# Shaping a minibinder against trihydroxytoluene oxygenase

The starting design is a 78-residue minibinder of strands and loops. It finds no reliable placement on its target, a trihydroxytoluene oxygenase protein from leotiomyceta.

Target sequence, possibly one domain of the protein: MTVAYIVLLQLGHYGLCVRDFVTQWKFYVNNFNLVPTDWLYIDEPDGSKRDVALFAHIDRGEDYVDHHTFFLSTNKSSHVHHCSFEVHDFDTQLLGHKWLAKRGYKSVWGVGRHILGSQIFDYWWDTSGFMIEHYADGDQINHKTPIGRGPAGDESLAVWGPEVPATFLD

Starting design: HLYLHRAFVFIIRNDDGSIGIIVTLFRSRDGDEYILLIIGERRRDGREYLYQILFKIDGDRLRLVARIDDDGNFIFFR

Every structure and outcome here is computed, not measured. Each step mutates the running best, which is initially the starting design.

## The binder's strands and loops

Step 1. What follows from p.Arg42Glu in strand 3 and p.Ile68Leu in strand 5, neither site having dependable contacts?

Prediction: The pair comes out behind the starting design. One mutation reverses a charge and the other reshapes a hydrophobic side chain, but with placement uncertain, contacts cannot explain the result.

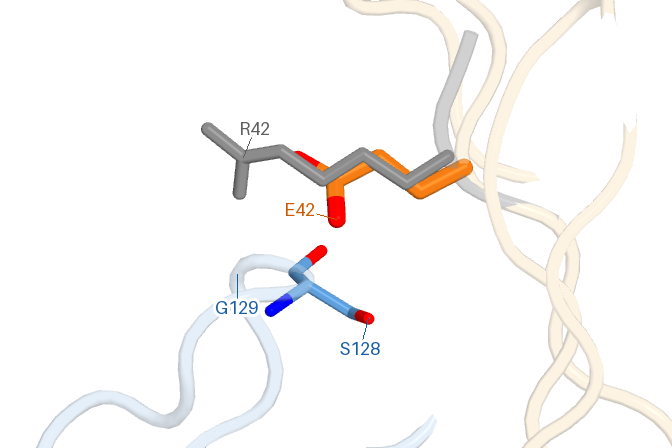
The p.Arg42Glu site near target Ser128 and Gly129, with the old side chain gray, the new one orange and target residues blue. These views use one predicted model apiece and draw its polar contacts as dashes; some don't hold up in repeat predictions, and the text doesn't count them.

Step 2. Ile12 in strand 1 and Gln52 in strand 4 have no established partners. How do p.Ile12Trp and p.Gln52Phe fare?

Prediction: They come out behind. Two added aromatic side chains leave the binder without a settled position.

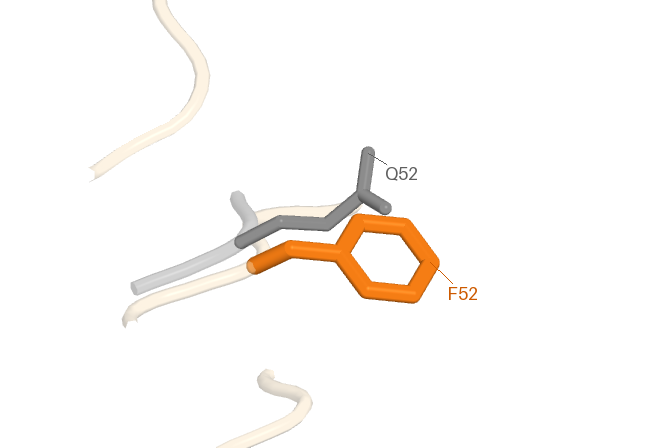
The p.Gln52Phe site, with the old binder overlaid on the new pose and no target residue close enough to draw.

Step 3. What if p.Ile68Leu accompanies p.Phe26Lys in strand 2, where contacts are equally uncertain?

Prediction: This variant also falls behind. A charge replaces a ring, but the docking remains too doubtful to suggest a cause.

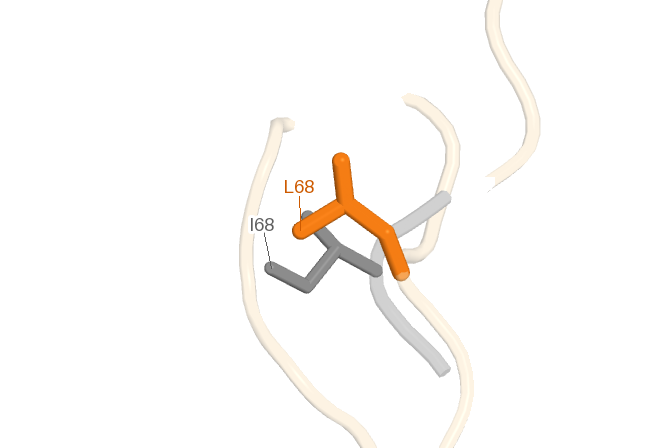
The p.Ile68Leu site, with the old binder overlaid on the new pose and no target residue within drawing range.

Step 4. Ile11 in strand 1 and Leu36 in strand 3 lack reliable contacts. What do p.Ile11Thr and p.Leu36Trp do?

Prediction: The design comes out behind, with no trustworthy interface in which to judge the polar threonine or bulky tryptophan.

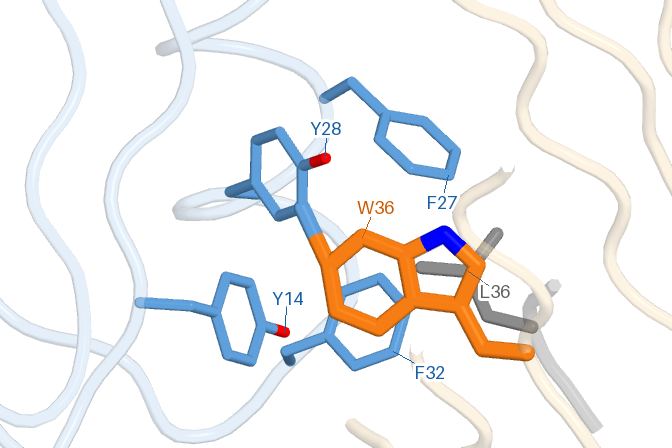
The p.Leu36Trp site with target Tyr14, Phe27, Tyr28 and Phe32.

Step 5. How do p.Val9Tyr in strand 1 and p.Gln52Tyr compare, again starting without defined contacts?

Prediction: The tyrosines finish behind, and placement stays unresolved. The starting design remains the running best.

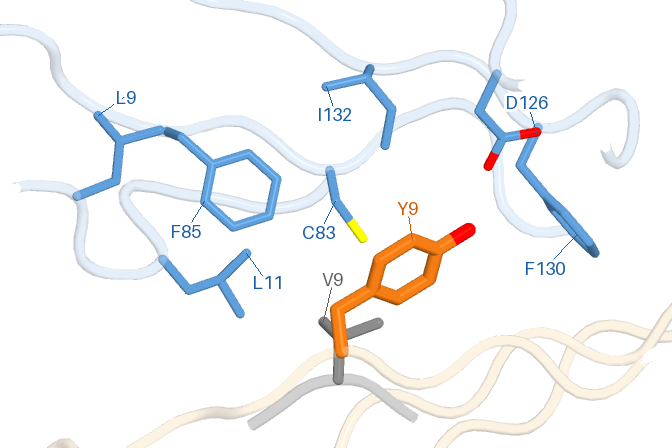
The p.Val9Tyr site with target Leu9, Leu11, Cys83, Phe85 and Phe130.

Step 6. Loop residue Asp30 and strand 3 residue Ile38 have no assigned partners. What comes of p.Asp30Glu and p.Ile38Val?

Prediction: The pair comes out ahead and becomes the running best. The binder now has a credible position, with Val38 against target Tyr14 and Leu16, while Glu30 makes no lasting contact. The smaller valine may fit this hydrophobic patch better, though neither mutation is tested alone.

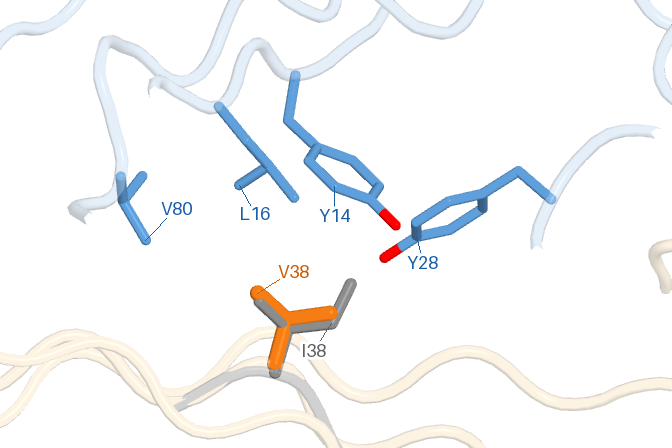
The p.Ile38Val site with target Tyr14, Leu16, Tyr28 and Val80.

## The target's sheet and neighboring residues

Step 7. Binder Phe26 rests against target Phe32. What is the effect of p.Phe26Arg?

Prediction: It comes out far behind the running best, and the binder loses its defined placement. A charged side chain probably cannot replace the nonpolar contact between the rings.

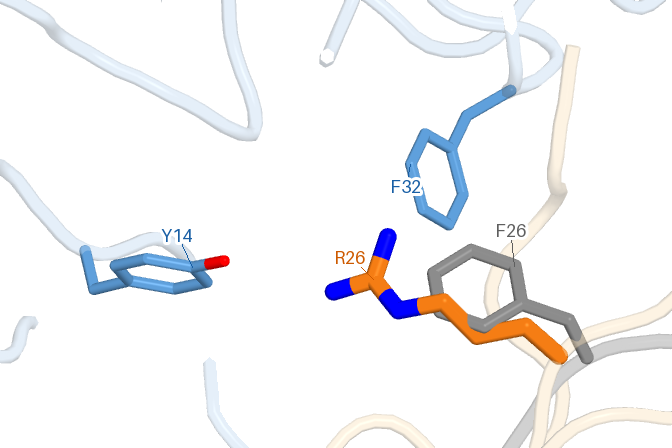
The p.Phe26Arg variant overlaid on the earlier design's pose, beside target Tyr14 and Phe32.

Step 8. Binder Ile11 touches target Tyr5, while binder Gln52 hydrogen-bonds to target Gln24 and Tyr28 and leans on the latter. How do p.Ile11Leu and p.Gln52Glu fare?

Prediction: They come out about level and are not kept. Leu11 meets target Phe130 instead, and Glu52 retains the hydrogen bonds without the packing. Binder Val9 gains target Cys83, but binder Arg42 leaves target Gly129 and binder Asp71 loses its salt bridge to target Arg19. These shifts may offset one another.

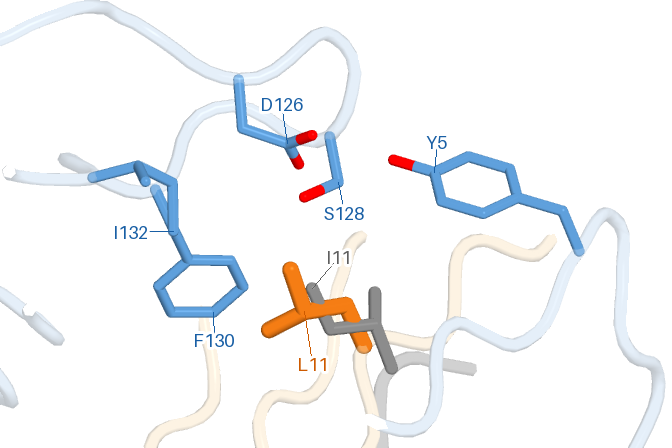
The p.Ile11Leu site with target Tyr5, Asp126, Ser128, Phe130 and Ile132.

Step 9. The binder's terminal His1 touches target Asn31 and Phe32 and hydrogen-bonds to the target's Asn30 backbone. Gly20, in binder strand 2, only grazes target Phe130. What follows from p.His1Arg and p.Gly20Leu?

Prediction: This design comes out far ahead and is carried forward. Arg1 retains only the Phe32 contact, whereas Leu20 reaches target Val80, Cys83 and Phe130. Binder Val9 also gains target Cys83, and binder Arg13 pairs backbones with target Ala4 and touches target Tyr5. Leucine plausibly fills hydrophobic space that glycine leaves empty, but the two mutations share the credit.

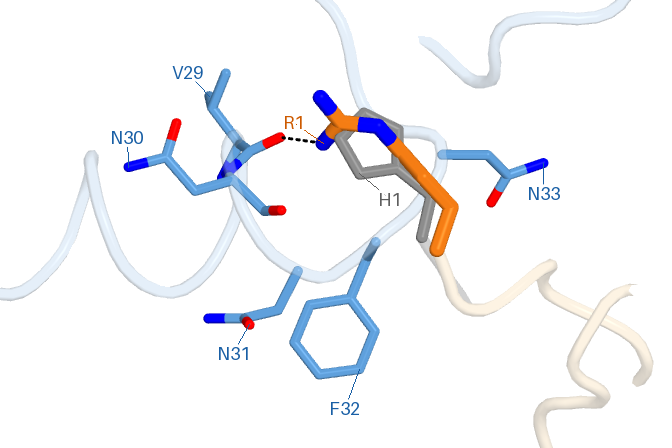
The p.His1Arg site beside target residues Val29 through Asn33.

Step 10. In binder strand 1, Ala7 and Val9 form backbone hydrogen bonds with target Leu11 and Leu9, respectively. Both lie against Leu11, and Val9 also meets target Cys83. What do p.Ala7Met and p.Val9Met do?

Prediction: Together they come out far ahead, giving a new running best. Met7 keeps alanine's contacts and adds target His13, Tyr14 and Thr69, while Met9 touches target Leu11, Cys83 and Phe85. Long, flexible side chains probably fill this surface more completely. That appears to outweigh lost contacts, including binder Leu4 with target Ile58 and binder Arg13 with the target's Thr127 backbone.

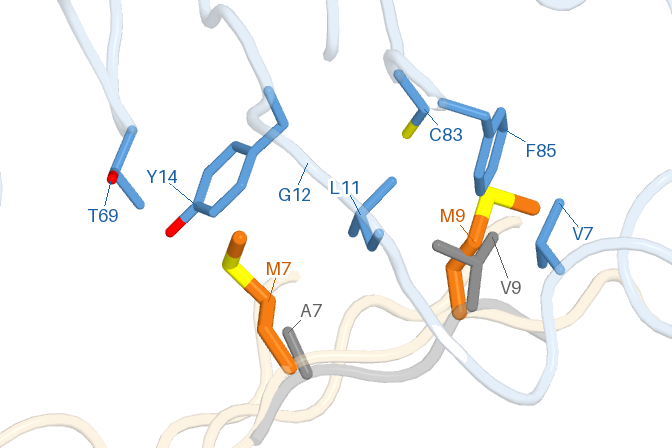
The p.Ala7Met and p.Val9Met sites with target Leu11, Tyr14, Thr69, Cys83 and Phe85.

Step 11. Phe8 in binder strand 1 contacts target Leu8, and Leu50 in binder strand 4 contacts target Leu16, Ser78 and His79. Where do p.Phe8Ser and p.Leu50Lys leave the design?

Prediction: It comes out behind, so both are dropped. Ser8 merely brushes target Leu9 and Leu11, and Lys50 lies against target Leu16, His79 and Val80. Binder Asp70 gains packing with target Ser78, while binder Ile68 loses target Gln24. The cost could come from removing the ring or from putting a charge among nonpolar residues.

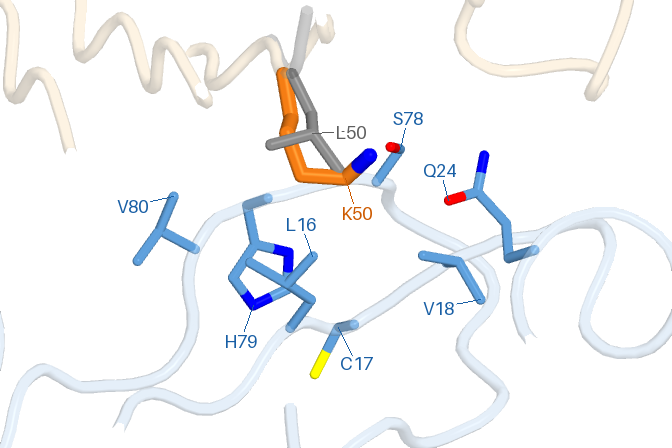
The p.Leu50Lys site with target Leu16, Ser78, His79 and Val80.

## The target's helix and surrounding loops

Step 12. Phe74 in binder strand 6 sits against Phe27 of the target helix. How does p.Phe74Leu compare?

Prediction: Leucine comes out ahead and joins the running best. It touches target Thr23 as well as Phe27, and binder Phe76 now reaches Phe27 too. The smaller side chain may let this strand settle more snugly on the helix.

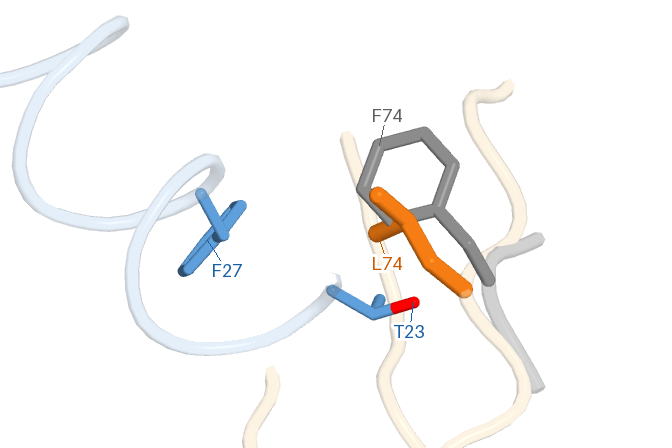
The p.Phe74Leu site with target Thr23 and Phe27.

Step 13. Thr24 in binder strand 2 scarcely reaches target Tyr14. Binder loop residue Asp70 makes a salt bridge with target Arg19 and a backbone hydrogen bond to target Ser78. What comes of p.Thr24Ile and p.Asp70Asn?

Prediction: The result is roughly a tie, and neither is kept. Ile24 packs against Tyr14, while Asn70 keeps the hydrogen bond but forfeits the salt bridge. Binder Met7 also loses target His13. The added packing may balance these losses.

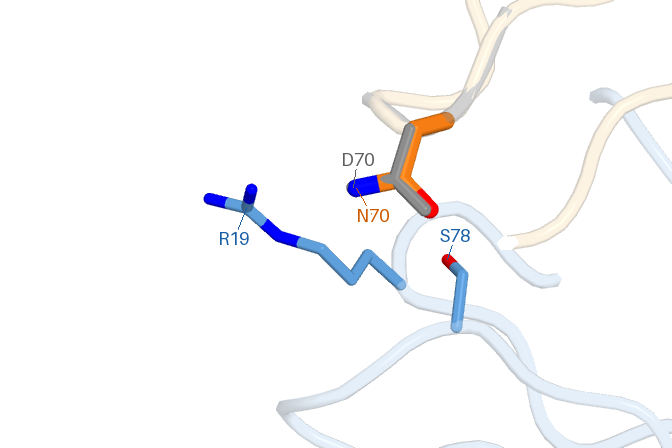
The p.Asp70Asn site with target Arg19 and Ser78.

Step 14. Ser18 in binder strand 2 touches target Phe130. What does p.Ser18Ala do?

Prediction: It comes out about even, so serine stays. Alanine keeps the contact, suggesting that the hydroxyl matters little. Binder Arg13 gains a hydrogen bond to target Thr127 without evident benefit.

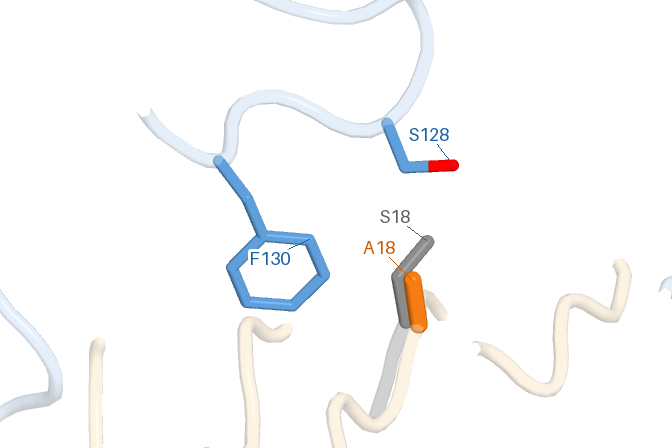
The p.Ser18Ala site with target Ser128 and Phe130.

Step 15. Binder Arg42 lies along target Gly129 and Phe130, and binder loop residue Asp71 forms a salt bridge with target Arg19. How do p.Arg42Met and p.Asp71Asn fare?

Prediction: They finish about level, leaving the running best unchanged. Met42 preserves the packing, while Asn71 hardly reaches Arg19. Neither charge seems essential, perhaps because position 42 mainly supplies packing and binder Asp70 remains available to Arg19.

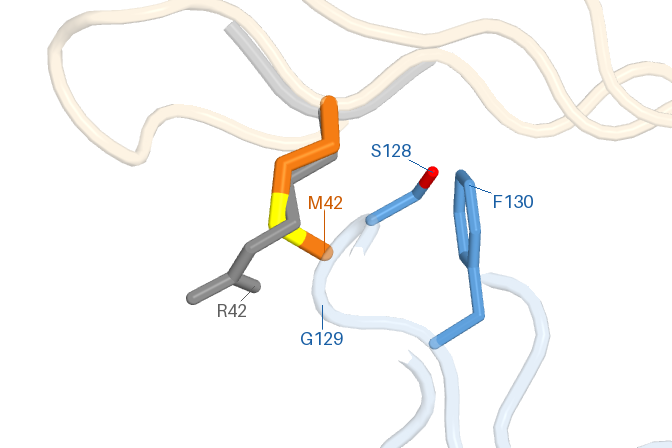
The p.Arg42Met site with target Ser128, Gly129 and Phe130.

Step 16. Binder Phe26 contacts target Phe32, and binder Leu36 sits among target Phe27, Tyr28 and Phe32. What follows from p.Phe26Ile and p.Leu36Arg?

Prediction: The pair comes out far behind and is discarded. Ile26 still touches Phe32. Arg36 hydrogen-bonds to target Tyr14 and Tyr28 but packs only against Tyr28. Binder Arg13 gains a hydrogen bond to target Thr127, binder Arg1 loses a salt bridge with target Asp59, and binder Met7 loses target His13. Burying a charge in the aromatic cluster is a likely cost, though losing the ring at position 26 may contribute.

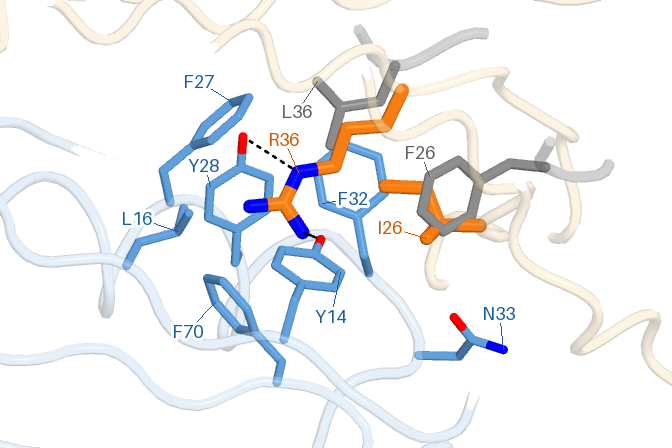
The p.Leu36Arg and p.Phe26Ile sites with target Tyr14, Phe27, Tyr28 and Phe32.

Step 17. In the running best, Phe8 now only skims target Leu9, Gln10 and Leu11. What does p.Phe8Ser do alone?

Prediction: It comes out about level and is not adopted. Ser8 touches target Leu8, and the ring appears dispensable. This points to p.Leu50Lys as the likelier problem in step 11, although the two backgrounds differ at position 74.

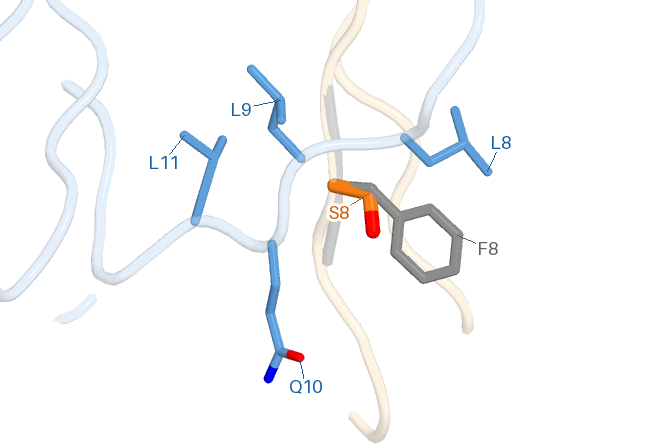
The p.Phe8Ser site with target Leu8, Leu9, Gln10 and Leu11.

## The whole interface

The best design overall comes from step 12 and is far ahead of the start in the prediction, with a confidently modelled interface. It carries p.His1Arg, p.Ala7Met, p.Val9Met, p.Gly20Leu, p.Asp30Glu, p.Ile38Val and p.Phe74Leu.

Final design: RLYLHRMFMFIIRNDDGSILIIVTLFRSREGDEYILLVIGERRRDGREYLYQILFKIDGDRLRLVARIDDDGNLIFFR

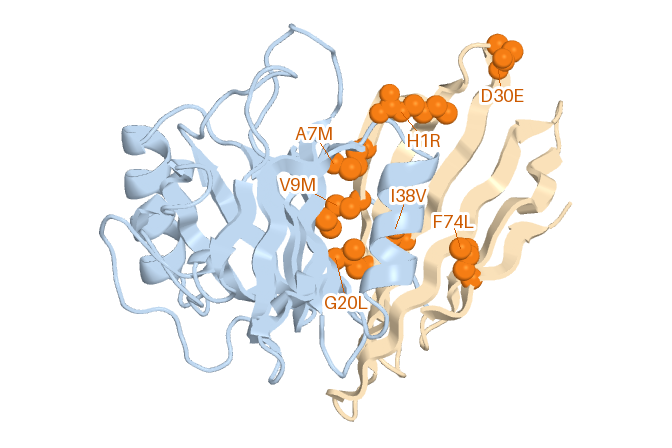
The final complex, with the target pale blue, the binder pale orange and side chains that differ from the start as orange spheres.

The predictions favor a broad hydrophobic face, aligned by backbone hydrogen bonds from binder strand 1 to target Leu9, Leu11, Asn31 and Asn33. Methionines at binder positions 7 and 9 and leucine at 20 cover the patch around target Leu11, Cys83 and Phe130. Smaller nonpolar residues suit other sites: valine at 38 against target Tyr14 and Leu16, and leucine at 74 against the helix. Of these choices, only Leu74 is tested alone.

Around target Phe27, Tyr28 and Phe32, the predictions favor keeping binder Phe26 and Leu36, with a polar side chain at 52 to hydrogen-bond to target Gln24 and Tyr28. Binder positions 8 and 18 tolerate small residues, and either salt bridge to target Arg19 appears expendable while the other aspartate remains. What the predictions disfavor is positive charge within the hydrophobic face, most clearly at binder position 26 and probably also at 36 and 50, where leucine is the better-supported choice.